Designing an antibody Fv against a Paenibacillus alvei transglycosylase

The target is a transglycosylase from Paenibacillus alvei, possibly one domain of it: MNCTCNQCKHEFDIDVQSRVLFDDVEEMYFTCPKCSEHYRVTVSNTDIRKKIKQIQKATADGNVNRMKKLKKQVNKMVEDLKEEVKNHG

The starting Fv, with heavy and light chains each numbered sequentially: VH: QVQLQQSGTELKKPGASVKISCKATGYTFTKYHIEWIKQRPGHGLEWIGEISIRRGRANYNENFKGKATFTANTSSNTVYMQLSSLTSEDSAVYYCARGKYLQPFAYWGQGTLVTVSA VL: DIVMTQSQKFMSTSVGDRVSVTCKASQNVHGFVAWYQEKPGQSPKTLIYSATKRQSGVPDRFTGSASGTDFTLTITNVQSEDLAEYFCQQDLQRPFTFGGGTKLEIK

Structure prediction before any mutation:
């Protein structure tokens, strides 16, 4: 996937990385290889990652209703975690 | 105005313990970590670890597990670092600094000199 | 652990010059590098974060740059008050690690 850096306008292929912010909270991100501008993709914790695996299973099983319910739960969990990360170190 | 005020110079004998305080003012204490850094003459800077005030949880550099212990008193906006079983290698200046994810250690305490001698 | 190497322990320069302090990471740190200035008798002060971003209140004669695992702090128009030791640090992952420092002497 190619993108253009908002800061320096360099074009590059996105290379998504992960790192631990604190405890079990991880950030998925990529950086511009020219100017090092940081771009956050999402955050997750252990509970979110477990739910994502349940979504993958529900999708593979063809259980559309369960998949949709789990996706809605994960979206809320991610938004709550984003707020936690914003407000605390 | 963000300020980290550390306790004063400590003179200790080998085998003793020391407890250094770091009092934070000028910001919401529970929104940041407190980081601890060791500086020995000629040895640069070494990260000891950090404590999350809100979670009450500490992360230690493996080299300092069993040596350093962090605690916090949210009533007094103060973090403490205890160093146990002191040796001459623990003689250093110790800094506290305010940390947060994806942010630099922008605010440092003035440092606390610990001298360990027989 | 990620090792940060500052190969030059001492550098000497004159007022008005351009000087570059270098730092090499033992692996890709994705631009998570800070630079600190420690003047005699003072605690460290942050100059640069995220490899290239200047901390508020830092003169624009201080700039950071990155190329792969090589990081550079460049000081243009060096001033007498720039007499200090300069440290790089990675904050990608714990334990956070510092370079060994570079002492800048000014004549």
């Amino acid at each position: 996937m190619n993108c253009t850096c908002n800061q320096c306008k360099h074009e590059f292929d996105i290379d998504v990385q992960s790192r631990v912010l604190f405890d079990d909270v991880e950030e998925m991100y990529f950086t511009c290889p020219k100017c090092s501008e940081h771009y956050r993709v999402t955050v997750s914790n252990t509970d979110i990652r477990k739910k994502i695996k349940q979504i993958q299973k529900a999708t593979a099983d063809g259980n559309v209703n369960r998949m949709k319910k789990l996706k809605k739960q994960v979206n809320k969990m991610v938004e709550d975690l984003k707020e936690e990360v914003k407000n605390h170190g | 105005q963000v300020q980290l005020q550390q306790s004063g110079t400590e003179l200790k004998k080998p085998g003793a313990s020391v407890k250094i305080s770091c009092k934070a003012t000028g910001y919401t204490f529970t929104k940041y970590h407190i980081e601890w850094i060791k500086q020995r003459p000629g040895h640069g800077l070494e990260w000891i670890g950090e404590i999350s005030i809100r979670r009450g949880r500490a992360n230690y550099n493996e080299n300092f597990k069993g040596k350093a212990t962090f605690t916090a008193n949210t009533s007094s906006n103060t973090v403490y670092m205890q160093l146990s079983s002191l040796t001459s290698e623990d003689s250093a200046v110790y800094y506290c600094a305010r940390g947060k994810y994806l942010q630099p250690f922008a605010y440092w305490g003035q440092g606390t000199l610990v001298t360990v001698s027989a | 652990d990620i090792v940060m190497t500052q190969s030059q322990k001492f550098m000497s320069t004159s007022v008005g010059d351009r000087v570059s302090v270098t730092c090499k990471a033992s692996q890709n740190v994705h631009g998570f590098v800070a630079w600190y200035q420690e003047k005699p008798g003072q605690s460290p002060k942050t100059l640069i974060y995220s490899a290239t971003k200047r901390q508020s209140g830092v003169p624009d004669r201080f700039t950071g740059s990155a190329s792969g695992t090589d990081f550079t702090l460049t000081i243009t128009n060096v001033q007498s008050e720039d007499l200090a030791e300069y440290f790089c640090q990675q904050d990608l992952q714990r334990p956070f690690t510092f370079g060994g420092g570079t002492k800048l002497e000014i004549k």

All structures and binding effects here are model predictions, and experiments might show something different.

1. Q: Light R94, in CDR-L3, hydrogen-bonds to the backbone of target L21. What does light R94Y do?

A: The modelled interaction gets far weaker, so the starting sequence remains the working design. The variant has no reliable pose to inspect, but tyrosine may be unable to reproduce arginine's bond to the backbone.

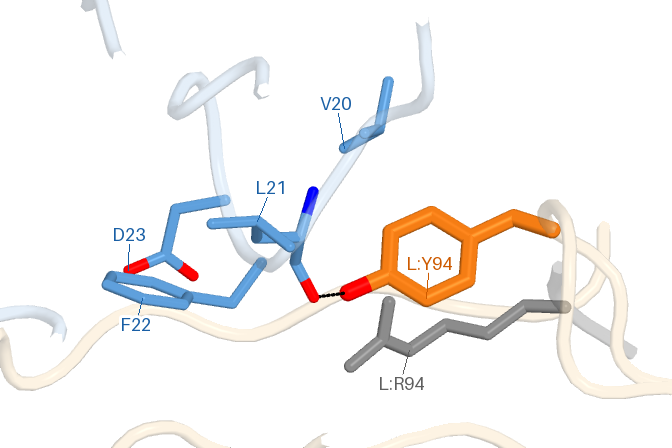
Light R94Y near target V20, L21, F22 and D23, with the old side chain gray, the new one orange and target residues blue. Here and below, any dashes link polar atoms that lie close in one sampled model; the text counts only contacts that most of the models share.

2. Q: Heavy H33, in CDR-H1, rests against target G89 and hydrogen-bonds to its backbone. How does heavy H33Y fare?

A: It ranks about the same and is not kept. Tyrosine hydrogen-bonds to target H88 and lies against H88 and G89, while heavy R57 gains packing against target D23. One polar ring seems to stand in for another.

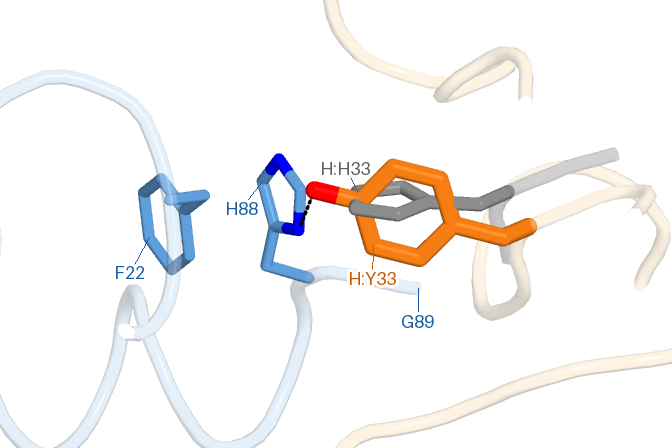
Heavy H33Y with target F22, H88 and G89.

3. Q: Heavy R54, in CDR-H2, forms a salt bridge with target E84. What follows from heavy R54V?

A: Predicted binding is essentially unchanged, and arginine stays. Valine gives up the salt bridge and touches target H88. Either the charge pair contributes little or the new contact makes up for it.

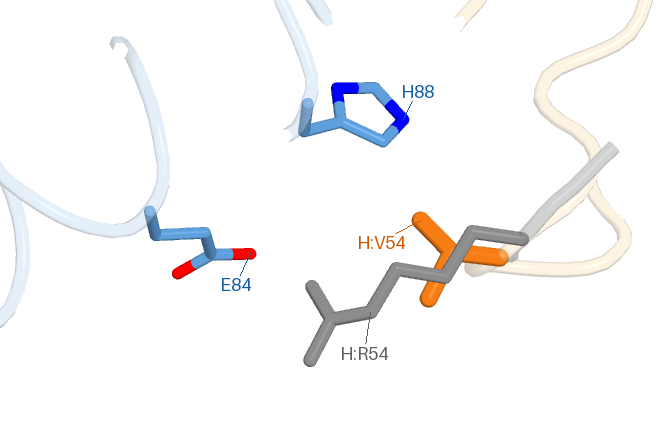
Heavy R54V with target E84 and H88.

4. Q: Heavy H33 contacts target G89, while heavy R55, in CDR-H2, lies against target F22 and D23 and forms salt bridges with D23 and E84. What happens with heavy H33F and R55Y together?

A: The ranking holds about level, and neither swap is kept. Both new rings meet target F22, and heavy Y55 hydrogen-bonds to target E84. Heavy K100 and Y101 pick up contacts with target G89, while light T52 loses its bond to the target C35 backbone. The gains may simply balance the losses.

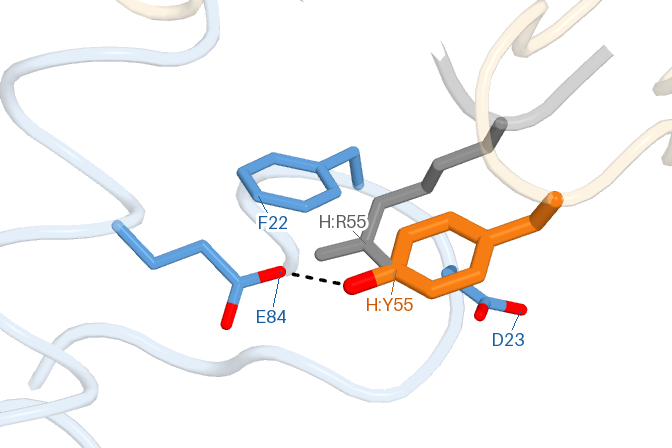
Heavy R55Y with target F22, D23 and E84.

5. Q: Heavy K100, in CDR-H3, hydrogen-bonds to the backbone of target K86. Light F32, in CDR-L1, sits against target R19, Y29 and H38. What comes of heavy K100Y with light F32E?

A: This variant ranks far worse and is dropped. No dependable pose emerges, and neither swap can be singled out. Replacing a well-packed ring with a carboxylate could be costly, as could removing lysine's flexible hydrogen-bond donor.

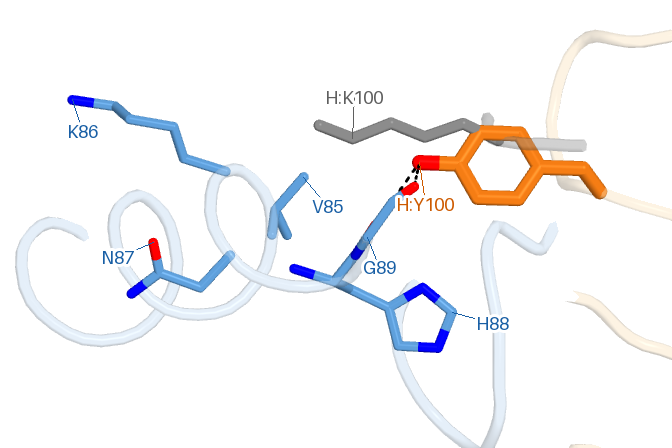
Heavy K100Y with target residues V85 through G89.

6. Q: Light R94 bonds to the target L21 backbone. How does a small, branched side chain do there, in light R94V?

A: The variant is predicted to bind far more weakly, so arginine stays. Its placement on the target is uncertain. With both a ring and a small side chain faring badly, the likely problem is the loss of arginine's long polar reach.

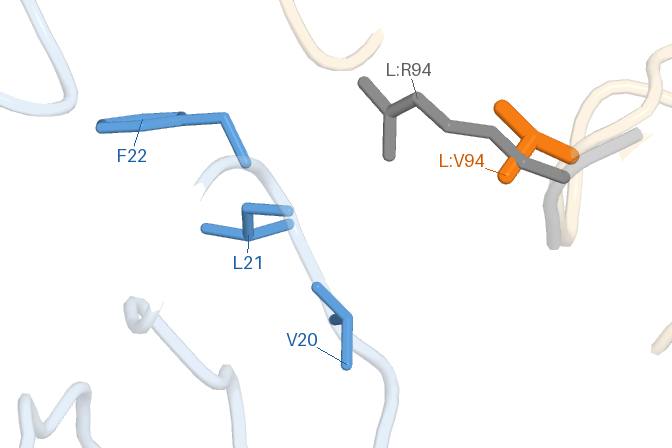
Light R94V with target V20, L21 and F22.

7. Q: In CDR-H3, heavy G99 has no consistent target contact and heavy L102 leans on target H38. What do heavy G99L and L102P do?

A: The modelled interaction gets stronger, and both swaps enter the working design. Heavy L99 only grazes target L21 and H88, and heavy P102 makes no lasting contact. Heavy Y32 now engages target N87 and H88, heavy H33 shifts from target G89 to F22, and heavy K31 loses its bond to target G89. The new side chains' own contacts do not explain the gain. Removing glycine and adding proline may stiffen the loop in a useful shape.

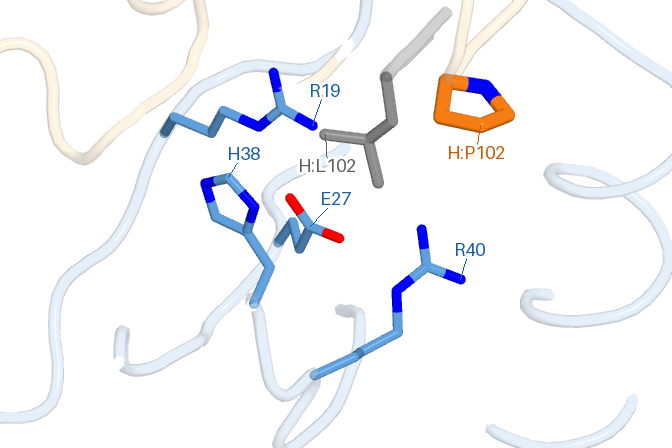
Heavy L102P with target R19, E27, H38 and R40.

8. Q: Heavy K31, in CDR-H1, brushes target N87 and H88, and heavy L99 brushes target L21 and H88. Heavy Y101, in CDR-H3, lies against target R19, L21 and G89 and bonds to the L21 backbone. What is the effect of heavy K31S, L99H and Y101D?

A: The combination ranks worse and is set aside. Heavy D101 forms salt bridges with target R19 and R40, heavy S31 bonds to the target N87 backbone, and heavy H99 has no steady partner. Heavy Y32 loses its bond to target N87 and its packing against H88. Plausibly the new charge pairs do not repay the lost aromatic packing and the cost of stripping water from them.

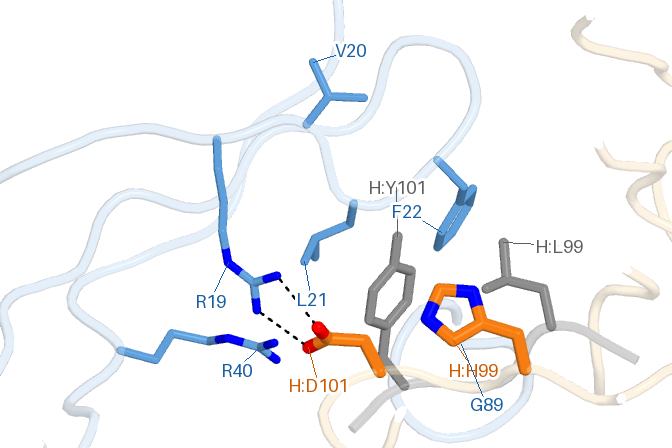
Heavy Y101D and L99H with target R19, L21, F22, R40 and G89.

9. Q: Heavy Y32, in CDR-H1, contacts target N87 and H88 and bonds to the N87 backbone. Heavy H33 touches target F22 and bonds to D23, while light S50, in CDR-L2, just reaches target H38. How do heavy Y32L, heavy H33N and light S50N fare?

A: Tighter binding is predicted, and all three are carried forward. Heavy L32 settles against target G89, heavy N33 keeps the bond to target D23 and meets H88, and light N50 skims target S36 and H38. Heavy R98 now bonds to the target G89 backbone, and heavy Y101 trades its bond to target L21 for one to E27. The smaller CDR-H1 residues may accommodate the target's C-terminal end better, though no swap is tested alone.

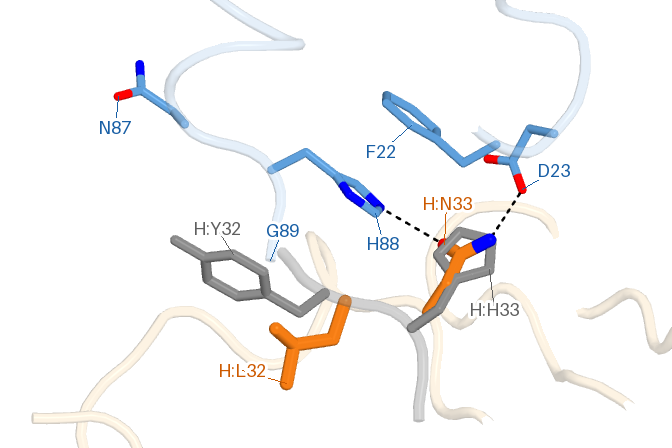
Heavy H33N and Y32L with target F22, D23, N87, H88 and G89.

10. Q: Light D91, in CDR-L3, holds target R19 through a salt bridge and a hydrogen bond from its own backbone. What does light D91G do?

A: It ranks better and joins the working design. The salt bridge goes, but the backbone bond survives. Heavy K31 and K100 gain bonds to the backbone of target G89 and H88 respectively, and heavy L99 meets target F22. Removing the side chain may let the whole Fv seat more closely.

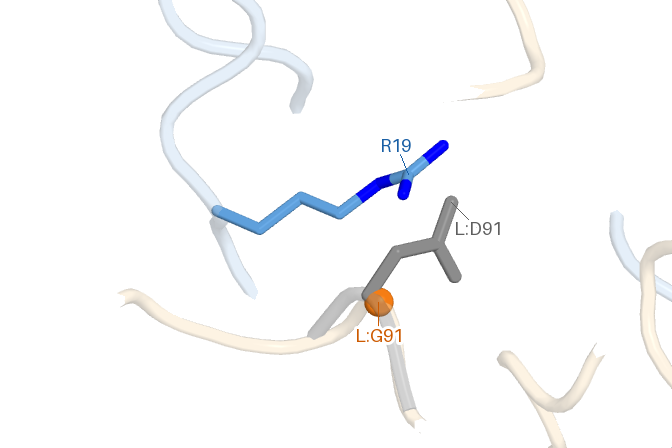
Light D91G with target R19.

11. Q: Heavy Y101 lies against target L21, E27 and V85 and bonds to E27. Light H30, in CDR-L1, contacts target Q17 and Y29 and bonds to Y29, while light F32 covers target R19, Y29 and H38. What happens with heavy Y101L, light H30W and light F32V?

A: The modelled interaction becomes far weaker, and none is kept. Heavy L101 touches target L21 and F22, and light W30 stays against target Q17 and Y29, but neither retains its hydrogen bond. Light V32 reaches only target R19, and heavy K100 loses its bonds to the target backbone. Lost polar bonds and reduced aromatic packing may both contribute.

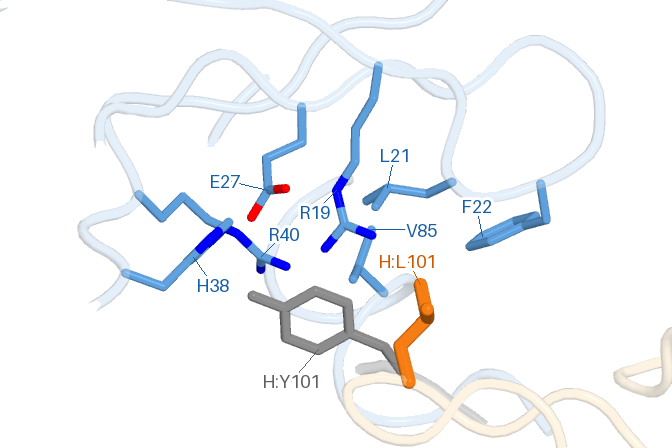
Heavy Y101L with target R19, L21, F22, E27 and V85.

12. Q: Heavy L99 rests on target F22. What comes of heavy L99M?

A: The ranking hardly moves, so leucine stays. Methionine reaches both target L21 and F22, and the heavy P102 backbone bonds to target R19. However, heavy R98 loses packing against target G89, and heavy K100 its bond to target H88. Either hydrophobic side chain appears to suit this spot.

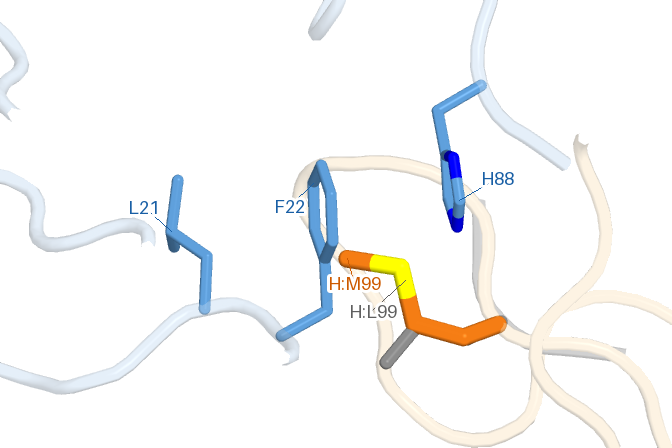
Heavy L99M with target L21, F22 and H88.

13. Q: Light R94 now hydrogen-bonds to the backbone of both target V20 and L21. How does light R94I fare?

A: Predicted binding is far weaker, and the swap is discarded. Isoleucine makes no stable target contact. The heavy R55 salt bridge to target D23 and the light G91 bond to target R19 also disappear, suggesting that arginine helps position other parts of the interface.

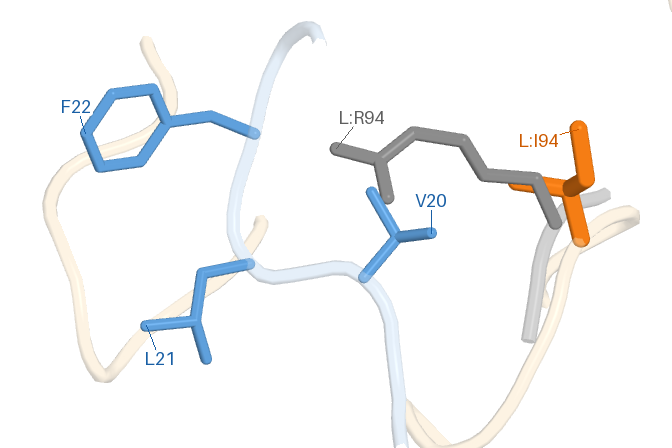
Light R94I with target V20, L21 and F22.

14. Q: Light F32 sits against target R19, Y29 and H38. What does light F32I do alone?

A: It ranks worse, and phenylalanine stays. Isoleucine touches the same residues, but heavy L99 loses its packing against target F22, and heavy K100 its bonds to target K86 and H88. A flat ring probably fits this surface better than a branched side chain, with effects that carry across to the heavy chain.

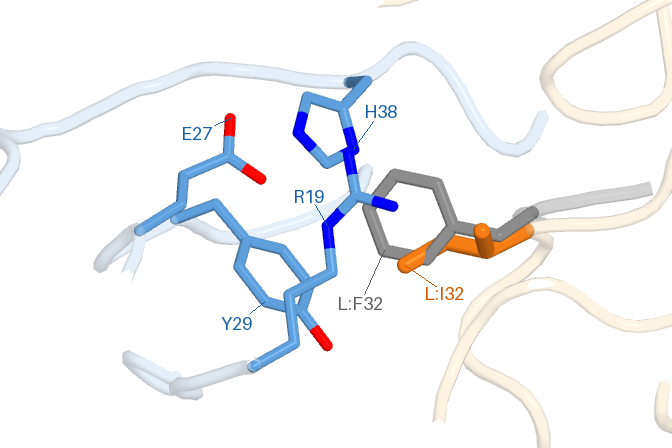
Light F32I with target R19, E27, Y29 and H38.

15. Q: Heavy N33 hydrogen-bonds to target D23 and H88, and light G31, in CDR-L1, lightly touches target S36. What follows from heavy N33Y with light G31T?

A: The pair ranks far worse and is not adopted. With no trustworthy pose, contacts cannot explain the result. Both swaps add bulk, so crowding is possible. Tyrosine is tolerated at heavy position 33 in variant 2, so any penalty from it here would depend on its changed surroundings.

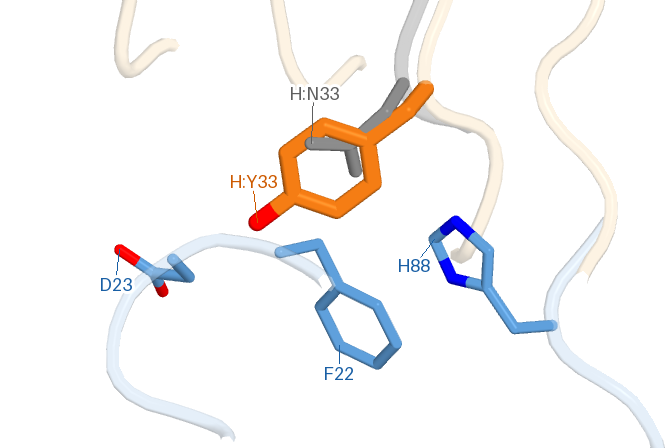
Heavy N33Y with target F22, D23 and H88.

16. Q: Light R94 bonds to the backbone of target V20 and L21. What is the effect of light R94L?

A: The modelled interaction gets far weaker, and arginine is retained. Leucine finds no steady partner, and again heavy R55 loses its salt bridge to target D23 and light G91 its bond to target R19. Hydrophobic bulk apparently cannot replace arginine's hydrogen bonds.

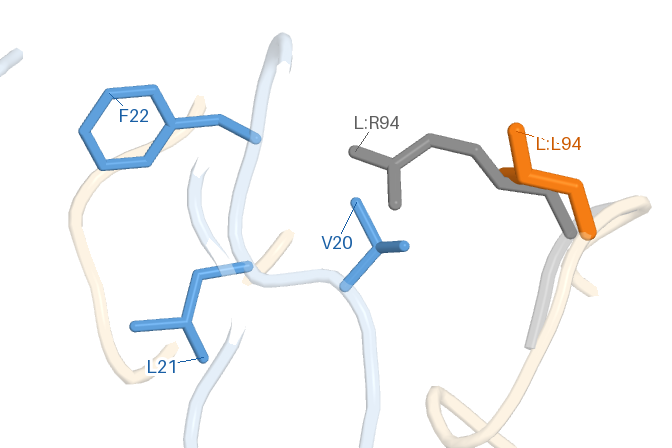
Light R94L with target V20, L21 and F22.

The best design overall is variant 10, which ranks far better than the start and has a confidently predicted interface. It carries heavy Y32L, H33N, G99L and L102P, with light S50N and D91G.

Its sequence: VH: QVQLQQSGTELKKPGASVKISCKATGYTFTKLNIEWIKQRPGHGLEWIGEISIRRGRANYNENFKGKATFTANTSSNTVYMQLSSLTSEDSAVYYCARLKYPQPFAYWGQGTLVTVSA VL: DIVMTQSQKFMSTSVGDRVSVTCKASQNVHGFVAWYQEKPGQSPKTLIYNATKRQSGVPDRFTGSASGTDFTLTITNVQSEDLAEYFCQQGLQRPFTFGGGTKLEIK

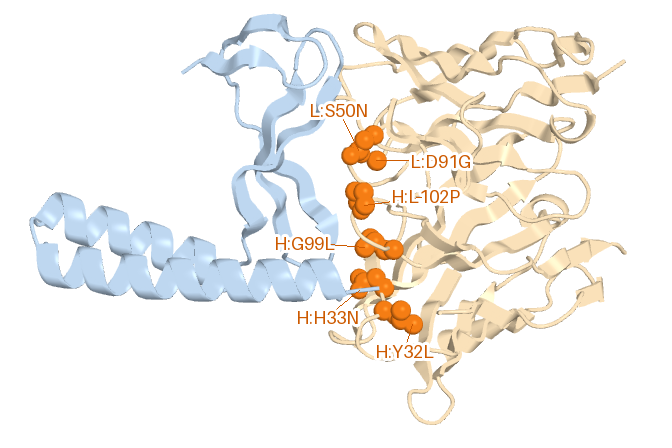
The final complex, with the target pale blue, the binder pale orange and side chains that differ from the start as orange spheres.

Against this target, the predictions most clearly favor arginine at light 94, reaching the backbone of target V20 and L21, and phenylalanine at light 32, covering target R19, Y29 and H38. Glycine is preferred to aspartate at light 91, where the backbone alone holds target R19. Heavy Y101 and light H30 combine packing with hydrogen bonds to target E27 and Y29 respectively, though neither is tested alone.

On the heavy chain, the predictions favor leucine or methionine at 99 against target F22, alongside proline at 102. They also favor heavy L32 and N33, introduced with light N50, beside target D23, H88 and G89. These gains belong to groups of swaps. In the resulting model, heavy Y27, K31, R98 and K100 hydrogen-bond to the backbone of the target's C-terminal end, while heavy R55 pairs with target D23 and D24, and light K53 with target E37.

The predictions disfavor tyrosine or aliphatic residues at light 94, losing the ring at light 32, and enlarging heavy N33 and light G31 together. They also argue against trading packing for salt bridges: a close fit and hydrogen bonds to this target's backbone appear to count for more.